Interviewer: A tyrosine on a strand of our target, ribosomal protein bL9, marks one end of a site otherwise dominated by a helix rich in arginine and leucine.

The target sequence is MKKRKTEVMLTRPIERLGEPGDVVSVAPGYARNYLLPQGLAVPPTPHNVQGLHKVREARLIELRNREEQAKALQEQLQGQRLAFYRKVHEEGKLYSSVRLEEITARLSEQFGADIEKGKVQLAEPIEALGLHTVKVGLYKDISAEIQVEVLDEAEQQQAPAPEAKAEE

The starting 67-residue minibinder is SPPDGWSDEEMRRWLRRMMRKVRREMREVRRMLRSGRYSDEDEEELRAILRGLRAPMRWLEEMERDL

The two are predicted to dock like this:
Amino acid sequence: MKKRKTEVMLTRPIERLGEPGDVVSVAPGYARNYLLPQGLAVPPTPHNVQGLHKVREARLIELRNREEQAKALQEQLQGQRLAFYRKVHEEGKLYSSVRLEEITARLSEQFGADIEKGKVQLAEPIEALGLHTVKVGLYKDISAEIQVEVLDEAEQQQAPAPEAKAEE
Amino acid sequence: SPPDGWSDEEMRRWLRRMMRKVRREMREVRRMLRSGRYSDEDEEELRAILRGLRAPMRWLEEMERDL
């Protein structure tokens, strides 16, 4: 039997087919078995045109709020300290370095902050004891500086309690 | 043709209302792009949204003409 075409309105960009909002003619099986069930298109009725507008409107609100969301995260993270314990070699070198993926995992664990590894600005793994300032990009020019503190593992449970003294 | 229960006049009014909404949305996206407050990635998404609004405008205009 001869094939009919059906019209659908795209809700997503689809390579070689069109942009969101385009009404395109496609094979009925392609619409029925792929585009419609996957939410990639809808029938071009007045209700669905209105629905696409509402979805787009919600997306624009989301984009508009990204700067403020980044500023809130900046306030949450700025100056926060992450402590890592490592075994120490001679002259203060670490047996294992502190790596970028450990820092991102710790940020998620301690602050609920899901930071992509590429946003943590660490050129080389940290190989020394002490405080290290690490910059975390959040959105555009908004970033936070965190303090990565690398401590001697041997002191974790054996450090004497500091005396309360006024020292210089 | 109009959906069940709509006159040509009711459909025409709906079409004109929707066209006004799409035009308003296009103006808002252009304003957002001019603001400089968005990352390069988000500006590309905004530009894609703007490009994608032209086809709905054409479709709405064609529907109005065919009434």

How do they meet?

Designer: The binder's two helices lie along the target helix, with their connecting loop beside that tyrosine, Tyr139. At the far end, binder Trp14 and Trp59 cover a hydrophobic patch around target Val49. All structures and binding changes here are computed predictions, not experimental observations.

Interviewer: What happens with the binder mutations p.Asp42Glu and p.Leu60Met?

Designer: Predicted affinity decreases. Binder Asp42 forms a salt bridge with target Arg66, hydrogen-bonds to Tyr139 and rests against Leu63, whereas the longer glutamate holds no lasting contact. Binder Met60 reaches target Pro43, where leucine had no stable partner. The binder also sits differently, so neither mutation can take the blame alone.

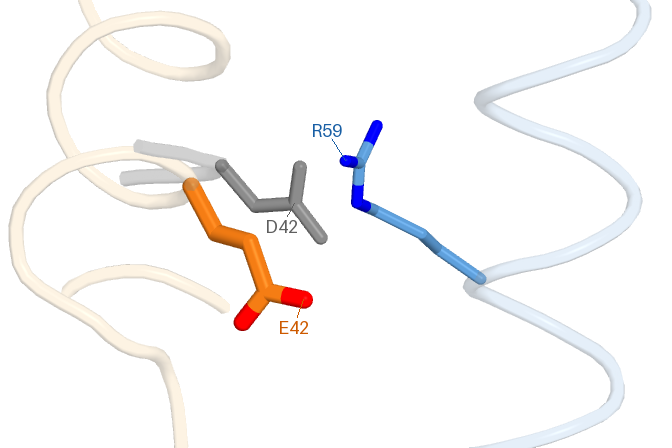
Binder p.Asp42Glu near target Arg59, with the old binder laid onto the new pose, the old side chain gray, the new orange and the target blue. Throughout, dashed lines are the polar contacts of just the one model drawn; some don't hold up in repeat predictions, and the text doesn't count them.

Interviewer: What about p.Gly52Phe?

Designer: This variant ranks far lower than the baseline, still the starting design. Gly52, in the binder's second helix, only grazes target Pro20, Gly21 and Arg56. With phenylalanine, no reliable binding arrangement emerges. Perhaps this particular binder cannot accommodate the ring.

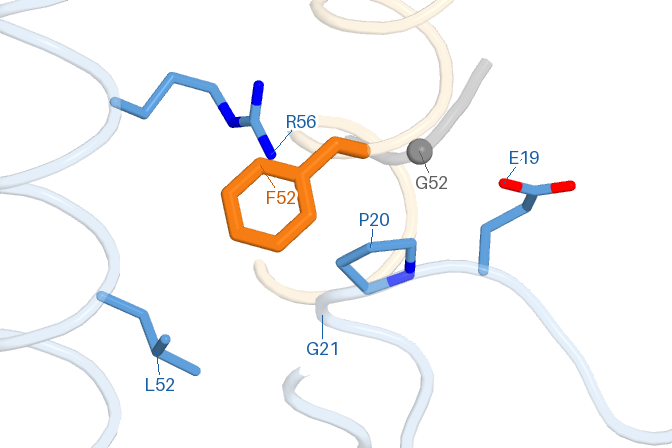
Binder p.Gly52Phe with target Pro20, Gly21, Leu52 and Arg56.

Interviewer: And p.Asp42Val?

Designer: It is expected to reduce affinity sharply, and the binder's placement becomes uncertain. Valine can supply neither the charge for target Arg66 nor the side-chain hydrogen bond to Tyr139, suggesting that hydrophobic contact alone is insufficient here.

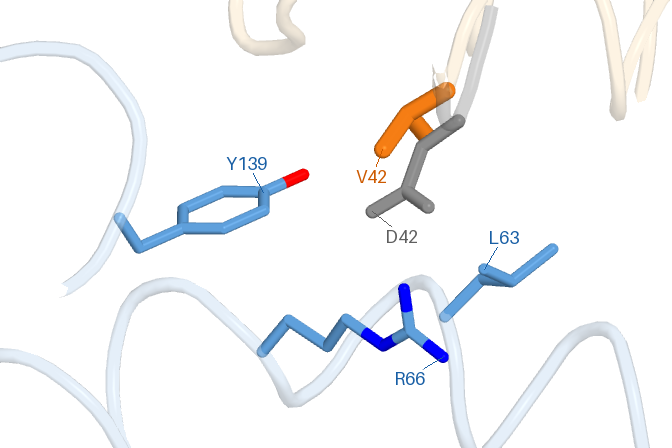
Binder p.Asp42Val laid onto the baseline pose, beside target Leu63, Arg66 and Tyr139.

Interviewer: How do p.Met18Thr and p.Lys21Tyr fare together?

Designer: The variant is predicted to bind much more weakly. Both original residues, on the binder's first helix, lean on target His53, and the methionine also meets target Gln50. Threonine is shorter and less suited to helices, while tyrosine is bulky and uncharged, but there is no dependable structure to separate their effects.

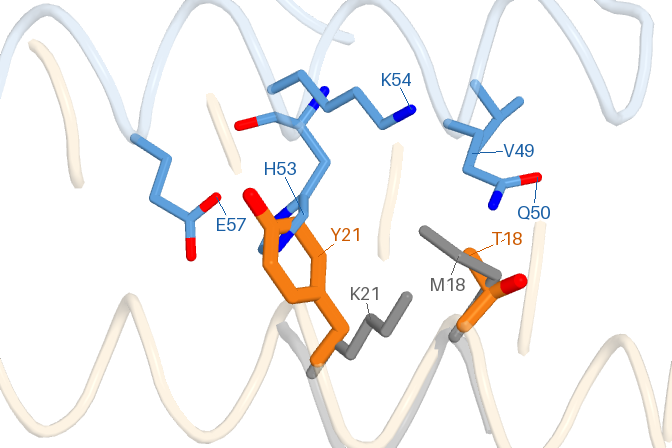
Binder p.Met18Thr and p.Lys21Tyr laid onto the baseline pose, near target Gln50, His53 and Glu57.

Interviewer: What does p.Glu45Asp do?

Designer: Predicted affinity decreases steeply. Binder Glu45, on the second helix, pairs with target Arg59 and lies against Leu63. The variant has no convincing docked position. Since aspartate keeps the charge but is one carbon shorter, reach may matter.

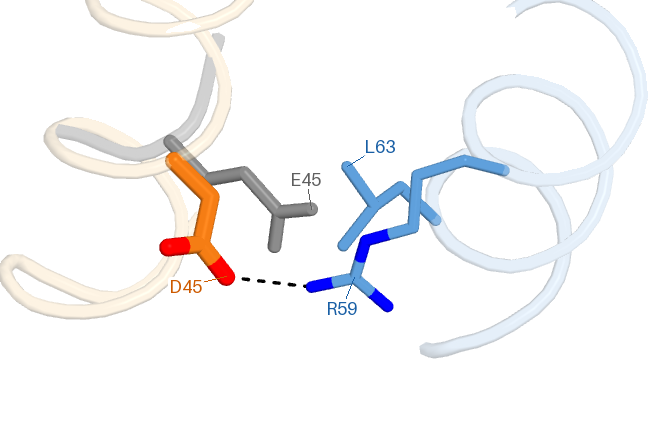
Binder p.Glu45Asp with target Arg59 and Leu63.

Interviewer: And p.Lys21Tyr by itself?

Designer: It ranks far lower. The lysine lies against target His53, while with tyrosine the complex cannot be placed reliably. This mutation alone is therefore enough to damage the starting design, which leaves the effect of binder Thr18 unknown.

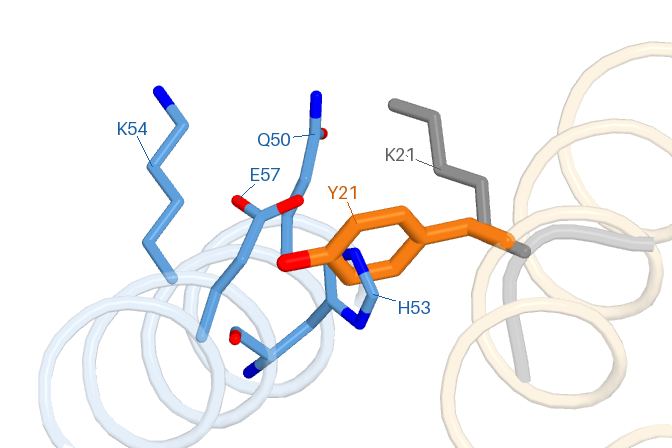
Binder p.Lys21Tyr laid onto the baseline pose, near target Gln50, His53, Lys54 and Glu57.

Interviewer: What comes of p.Gly52Ala?

Designer: The variant is predicted to bind more weakly. Alanine touches target Pro46, away from the glycine's neighbors, while binder Trp14 loses target Val49 and binder Met18 loses target His53. That suggests the added methyl shifts the interface at the expense of existing packing.

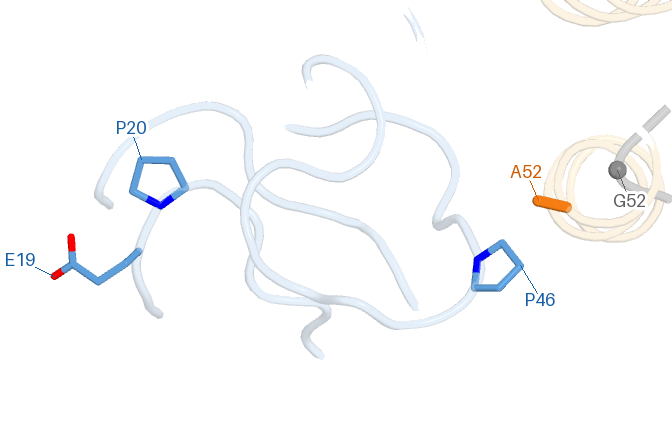
Binder p.Gly52Ala with target Glu19, Pro20 and Pro46.

Interviewer: How about p.Val29Ala with p.Pro56Leu?

Designer: Predicted affinity increases, and this becomes the baseline. Binder position 56 trades contact with target Gly21 for His53, while the smaller binder Ala29 now only brushes target Leu60. Binder Tyr38 moves from target Arg64 to Tyr139, and binder Ala55 leaves target Asp22. Replacing a proline within the second helix plausibly improves its geometry, though neither mutation is assessed alone.

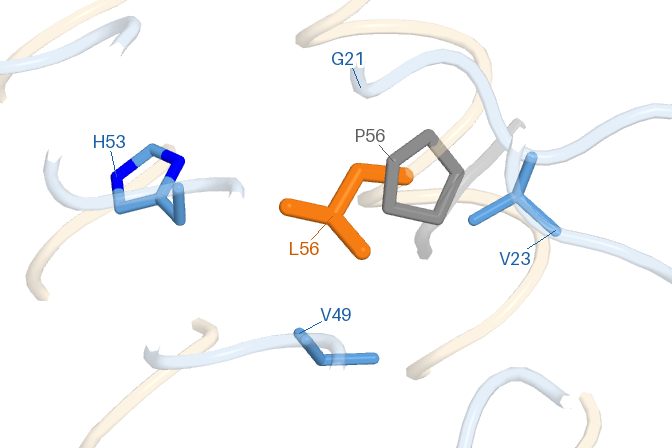
Binder p.Pro56Leu with target Gly21, Val23, Val49 and His53.

Interviewer: What does p.Glu62Arg do on that baseline?

Designer: Predicted affinity is essentially unchanged, so the baseline stays. Binder Glu62 sits near the similarly charged target Glu7, and arginine turns that into a salt bridge. The contacts do not explain why this brings no gain.

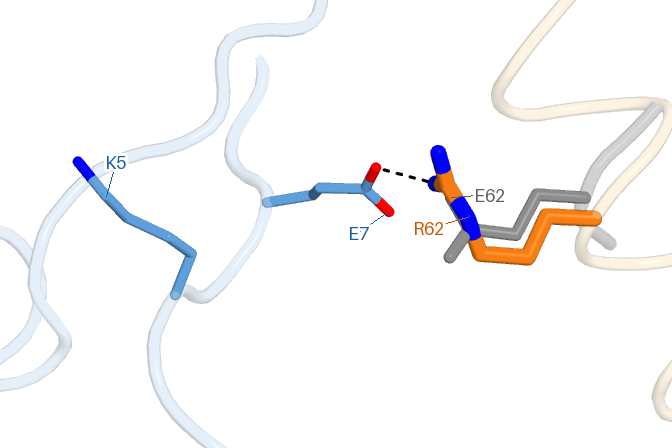
Binder p.Glu62Arg with target Lys5 and Glu7.

Interviewer: And p.Glu25Lys with p.Glu28Arg?

Designer: Together they are expected to reduce affinity. On the binder's first helix, Lys25 gains a salt bridge to target Glu57 but lacks the glutamate's hydrogen bond to target His53. Binder Arg28 puts a positive charge beside target Arg64, where there was a salt bridge. The losses seem to outweigh the new pairing.

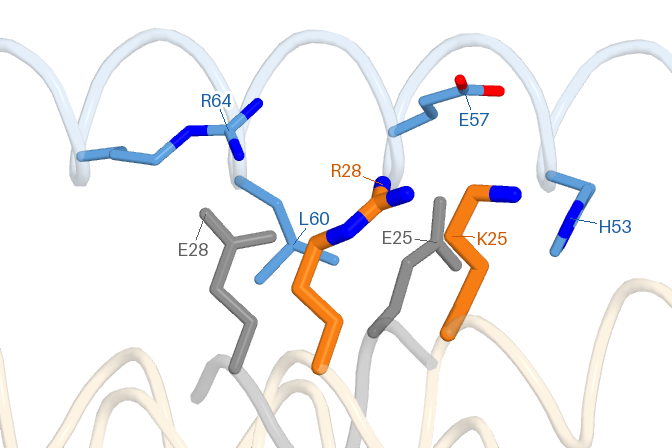
Binder p.Glu25Lys and p.Glu28Arg with target His53, Glu57, Leu60 and Arg64.

Interviewer: What about p.Glu28Asp?

Designer: It ranks about level with the baseline and is not carried forward. Either acid forms the salt bridge with target Arg64, so this position apparently tolerates a shorter side chain.

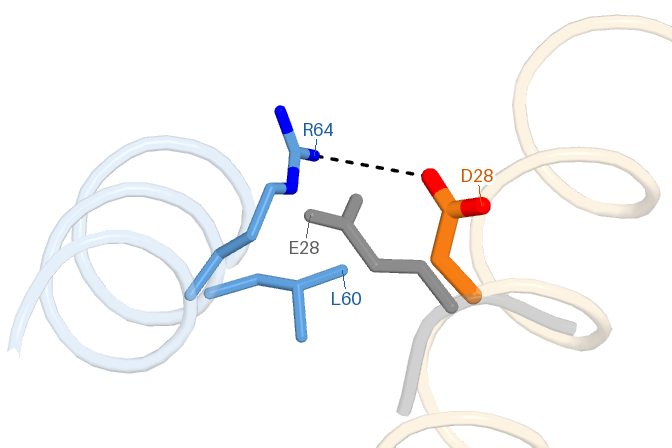
Binder p.Glu28Asp with target Leu60 and Arg64.

Interviewer: How do p.Pro2Tyr and p.Glu45Tyr turn out?

Designer: The variant ranks lower. Binder position 2 has no persistent target contact either way. Binder Tyr45 still lies against target Arg59 and Leu63 but cannot form the salt bridge, and binder Met32 and Leu56 lose target Leu60 and His53, respectively. The missing charge is a plausible cause, although the pair leaves that unproven.

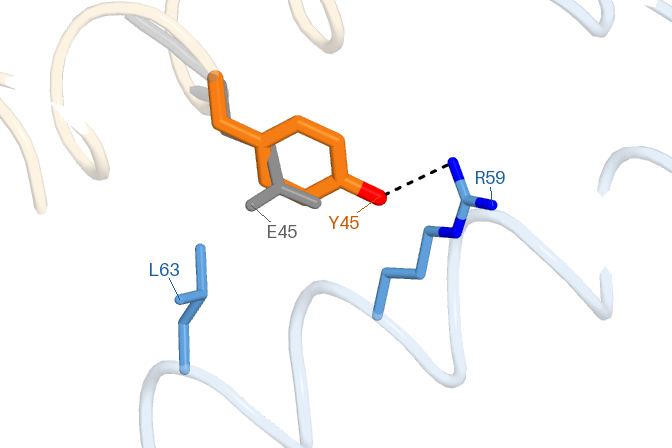
Binder p.Glu45Tyr with target Arg59 and Leu63.

Interviewer: What happens with p.Asp42Gly?

Designer: Predicted affinity decreases greatly, with no trustworthy arrangement of the complex. Glycine has no side chain to offer target Leu63, Arg66 or Tyr139, and may loosen the helix. Taken with glutamate and valine, this suggests the position needs both aspartate's charge and its length.

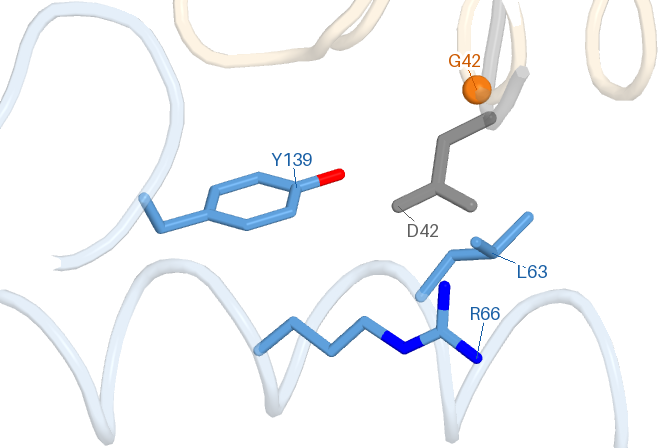
Binder p.Asp42Gly laid onto the baseline pose, beside target Leu63, Arg66 and Tyr139.

Interviewer: And p.Arg17Lys with p.Met18Phe?

Designer: The variant is predicted to bind about as tightly as the baseline, which stays. Binder position 17 gives up a marginal contact with target Gln50. Binder Phe18 keeps the contact with target His53 and adds Val49, but binder Trp14 loses that same valine, so one contact may simply replace another.

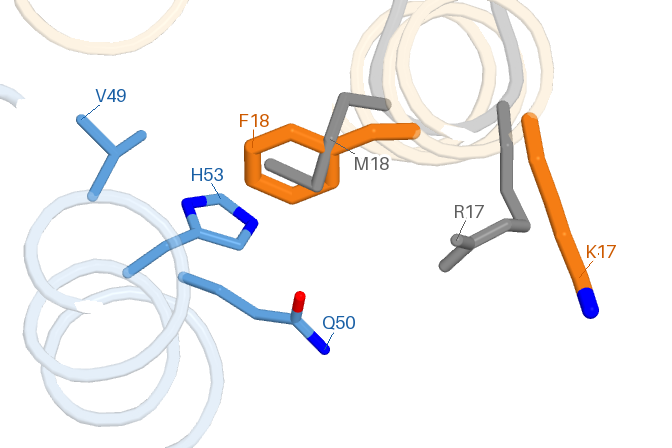
Binder p.Arg17Lys and p.Met18Phe with target Val49, Gln50 and His53.

Interviewer: What does p.Gly52Phe do on the current baseline?

Designer: Here it is expected to enhance affinity, and it is carried forward. Where glycine skims target Asp22 and Arg56, the ring nestles between the target's Pro20–Gly21 loop and its helix residues Leu52, His53 and Arg56. Binder Arg58 also gains a salt bridge to target Asp22. The same mutation ranks far lower in the starting design, and the only differences are binder Ala29 and Leu56. Removing the proline one turn away may be what lets the ring fit.

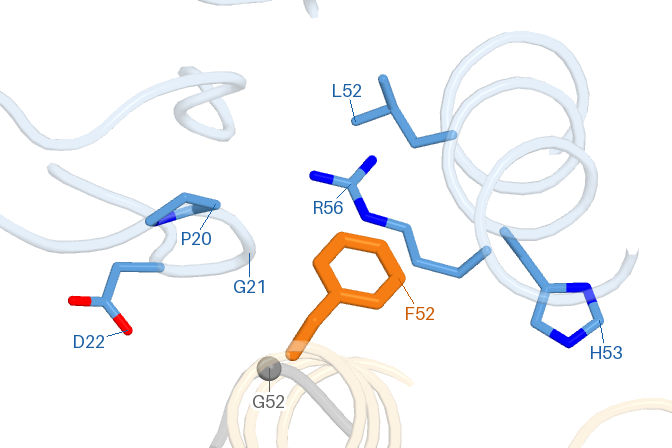
Binder p.Gly52Phe with target Pro20, Gly21, Asp22, Leu52, His53 and Arg56.

Interviewer: How about p.Ser39Ala with p.Trp59Met?

Designer: This variant is predicted to bind more weakly. In the binder's loop, Ala39 preserves both the packing and the backbone hydrogen bond with target Tyr139. Binder Met59 retains target Val23, Pro44 and Val49 but misses Met9, and binder Phe52 loses target Pro20. Losing the broad tryptophan ring is the likelier cause, though it is not isolated.

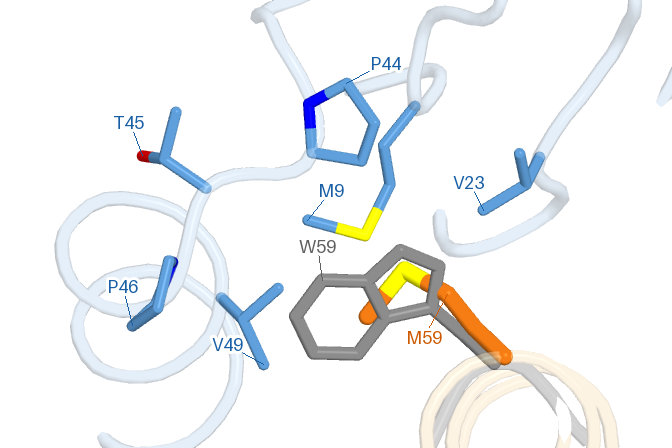
Binder p.Trp59Met with target Met9, Val23, Pro44 and Val49.

Interviewer: Which design is best overall?

Designer: The one carrying p.Val29Ala, p.Gly52Phe and p.Pro56Leu. It ranks far higher than the start, and its interface is predicted with confidence.

Its sequence is SPPDGWSDEEMRRWLRRMMRKVRREMREARRMLRSGRYSDEDEEELRAILRFLRALMRWLEEMERDL

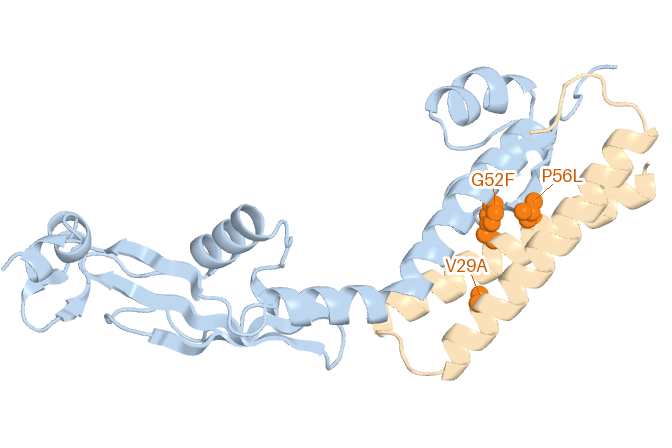
The whole final complex, with the target pale blue, the binder pale orange and side chains that differ from the start as orange spheres.

Interviewer: So what does this target want from a binder?

Designer: The predictions favor acids facing its arginines: binder Asp42 for target Arg66 and Tyr139, binder Glu45 for target Arg59, and either acid at binder position 28 for target Arg64. Between them, binder Met32 and Leu46 provide hydrophobic cover for target Leu63.

Further along, they favor large hydrophobic side chains on the binder's second helix: Leu56 against target Val49 and His53, binder Trp59 over the patch around target Val23, and binder Phe52 between the target's loop and helix, provided binder Ala29 and Leu56 accompany it.

They disfavor replacing binder Asp42, shortening Glu45, reversing the charges at 25 and 28 together and, at least in the starting design, putting tyrosine at 21 or enlarging Gly52. An extra salt bridge need not improve predicted affinity, and a bulky residue disfavored in one design can be favored once other positions change.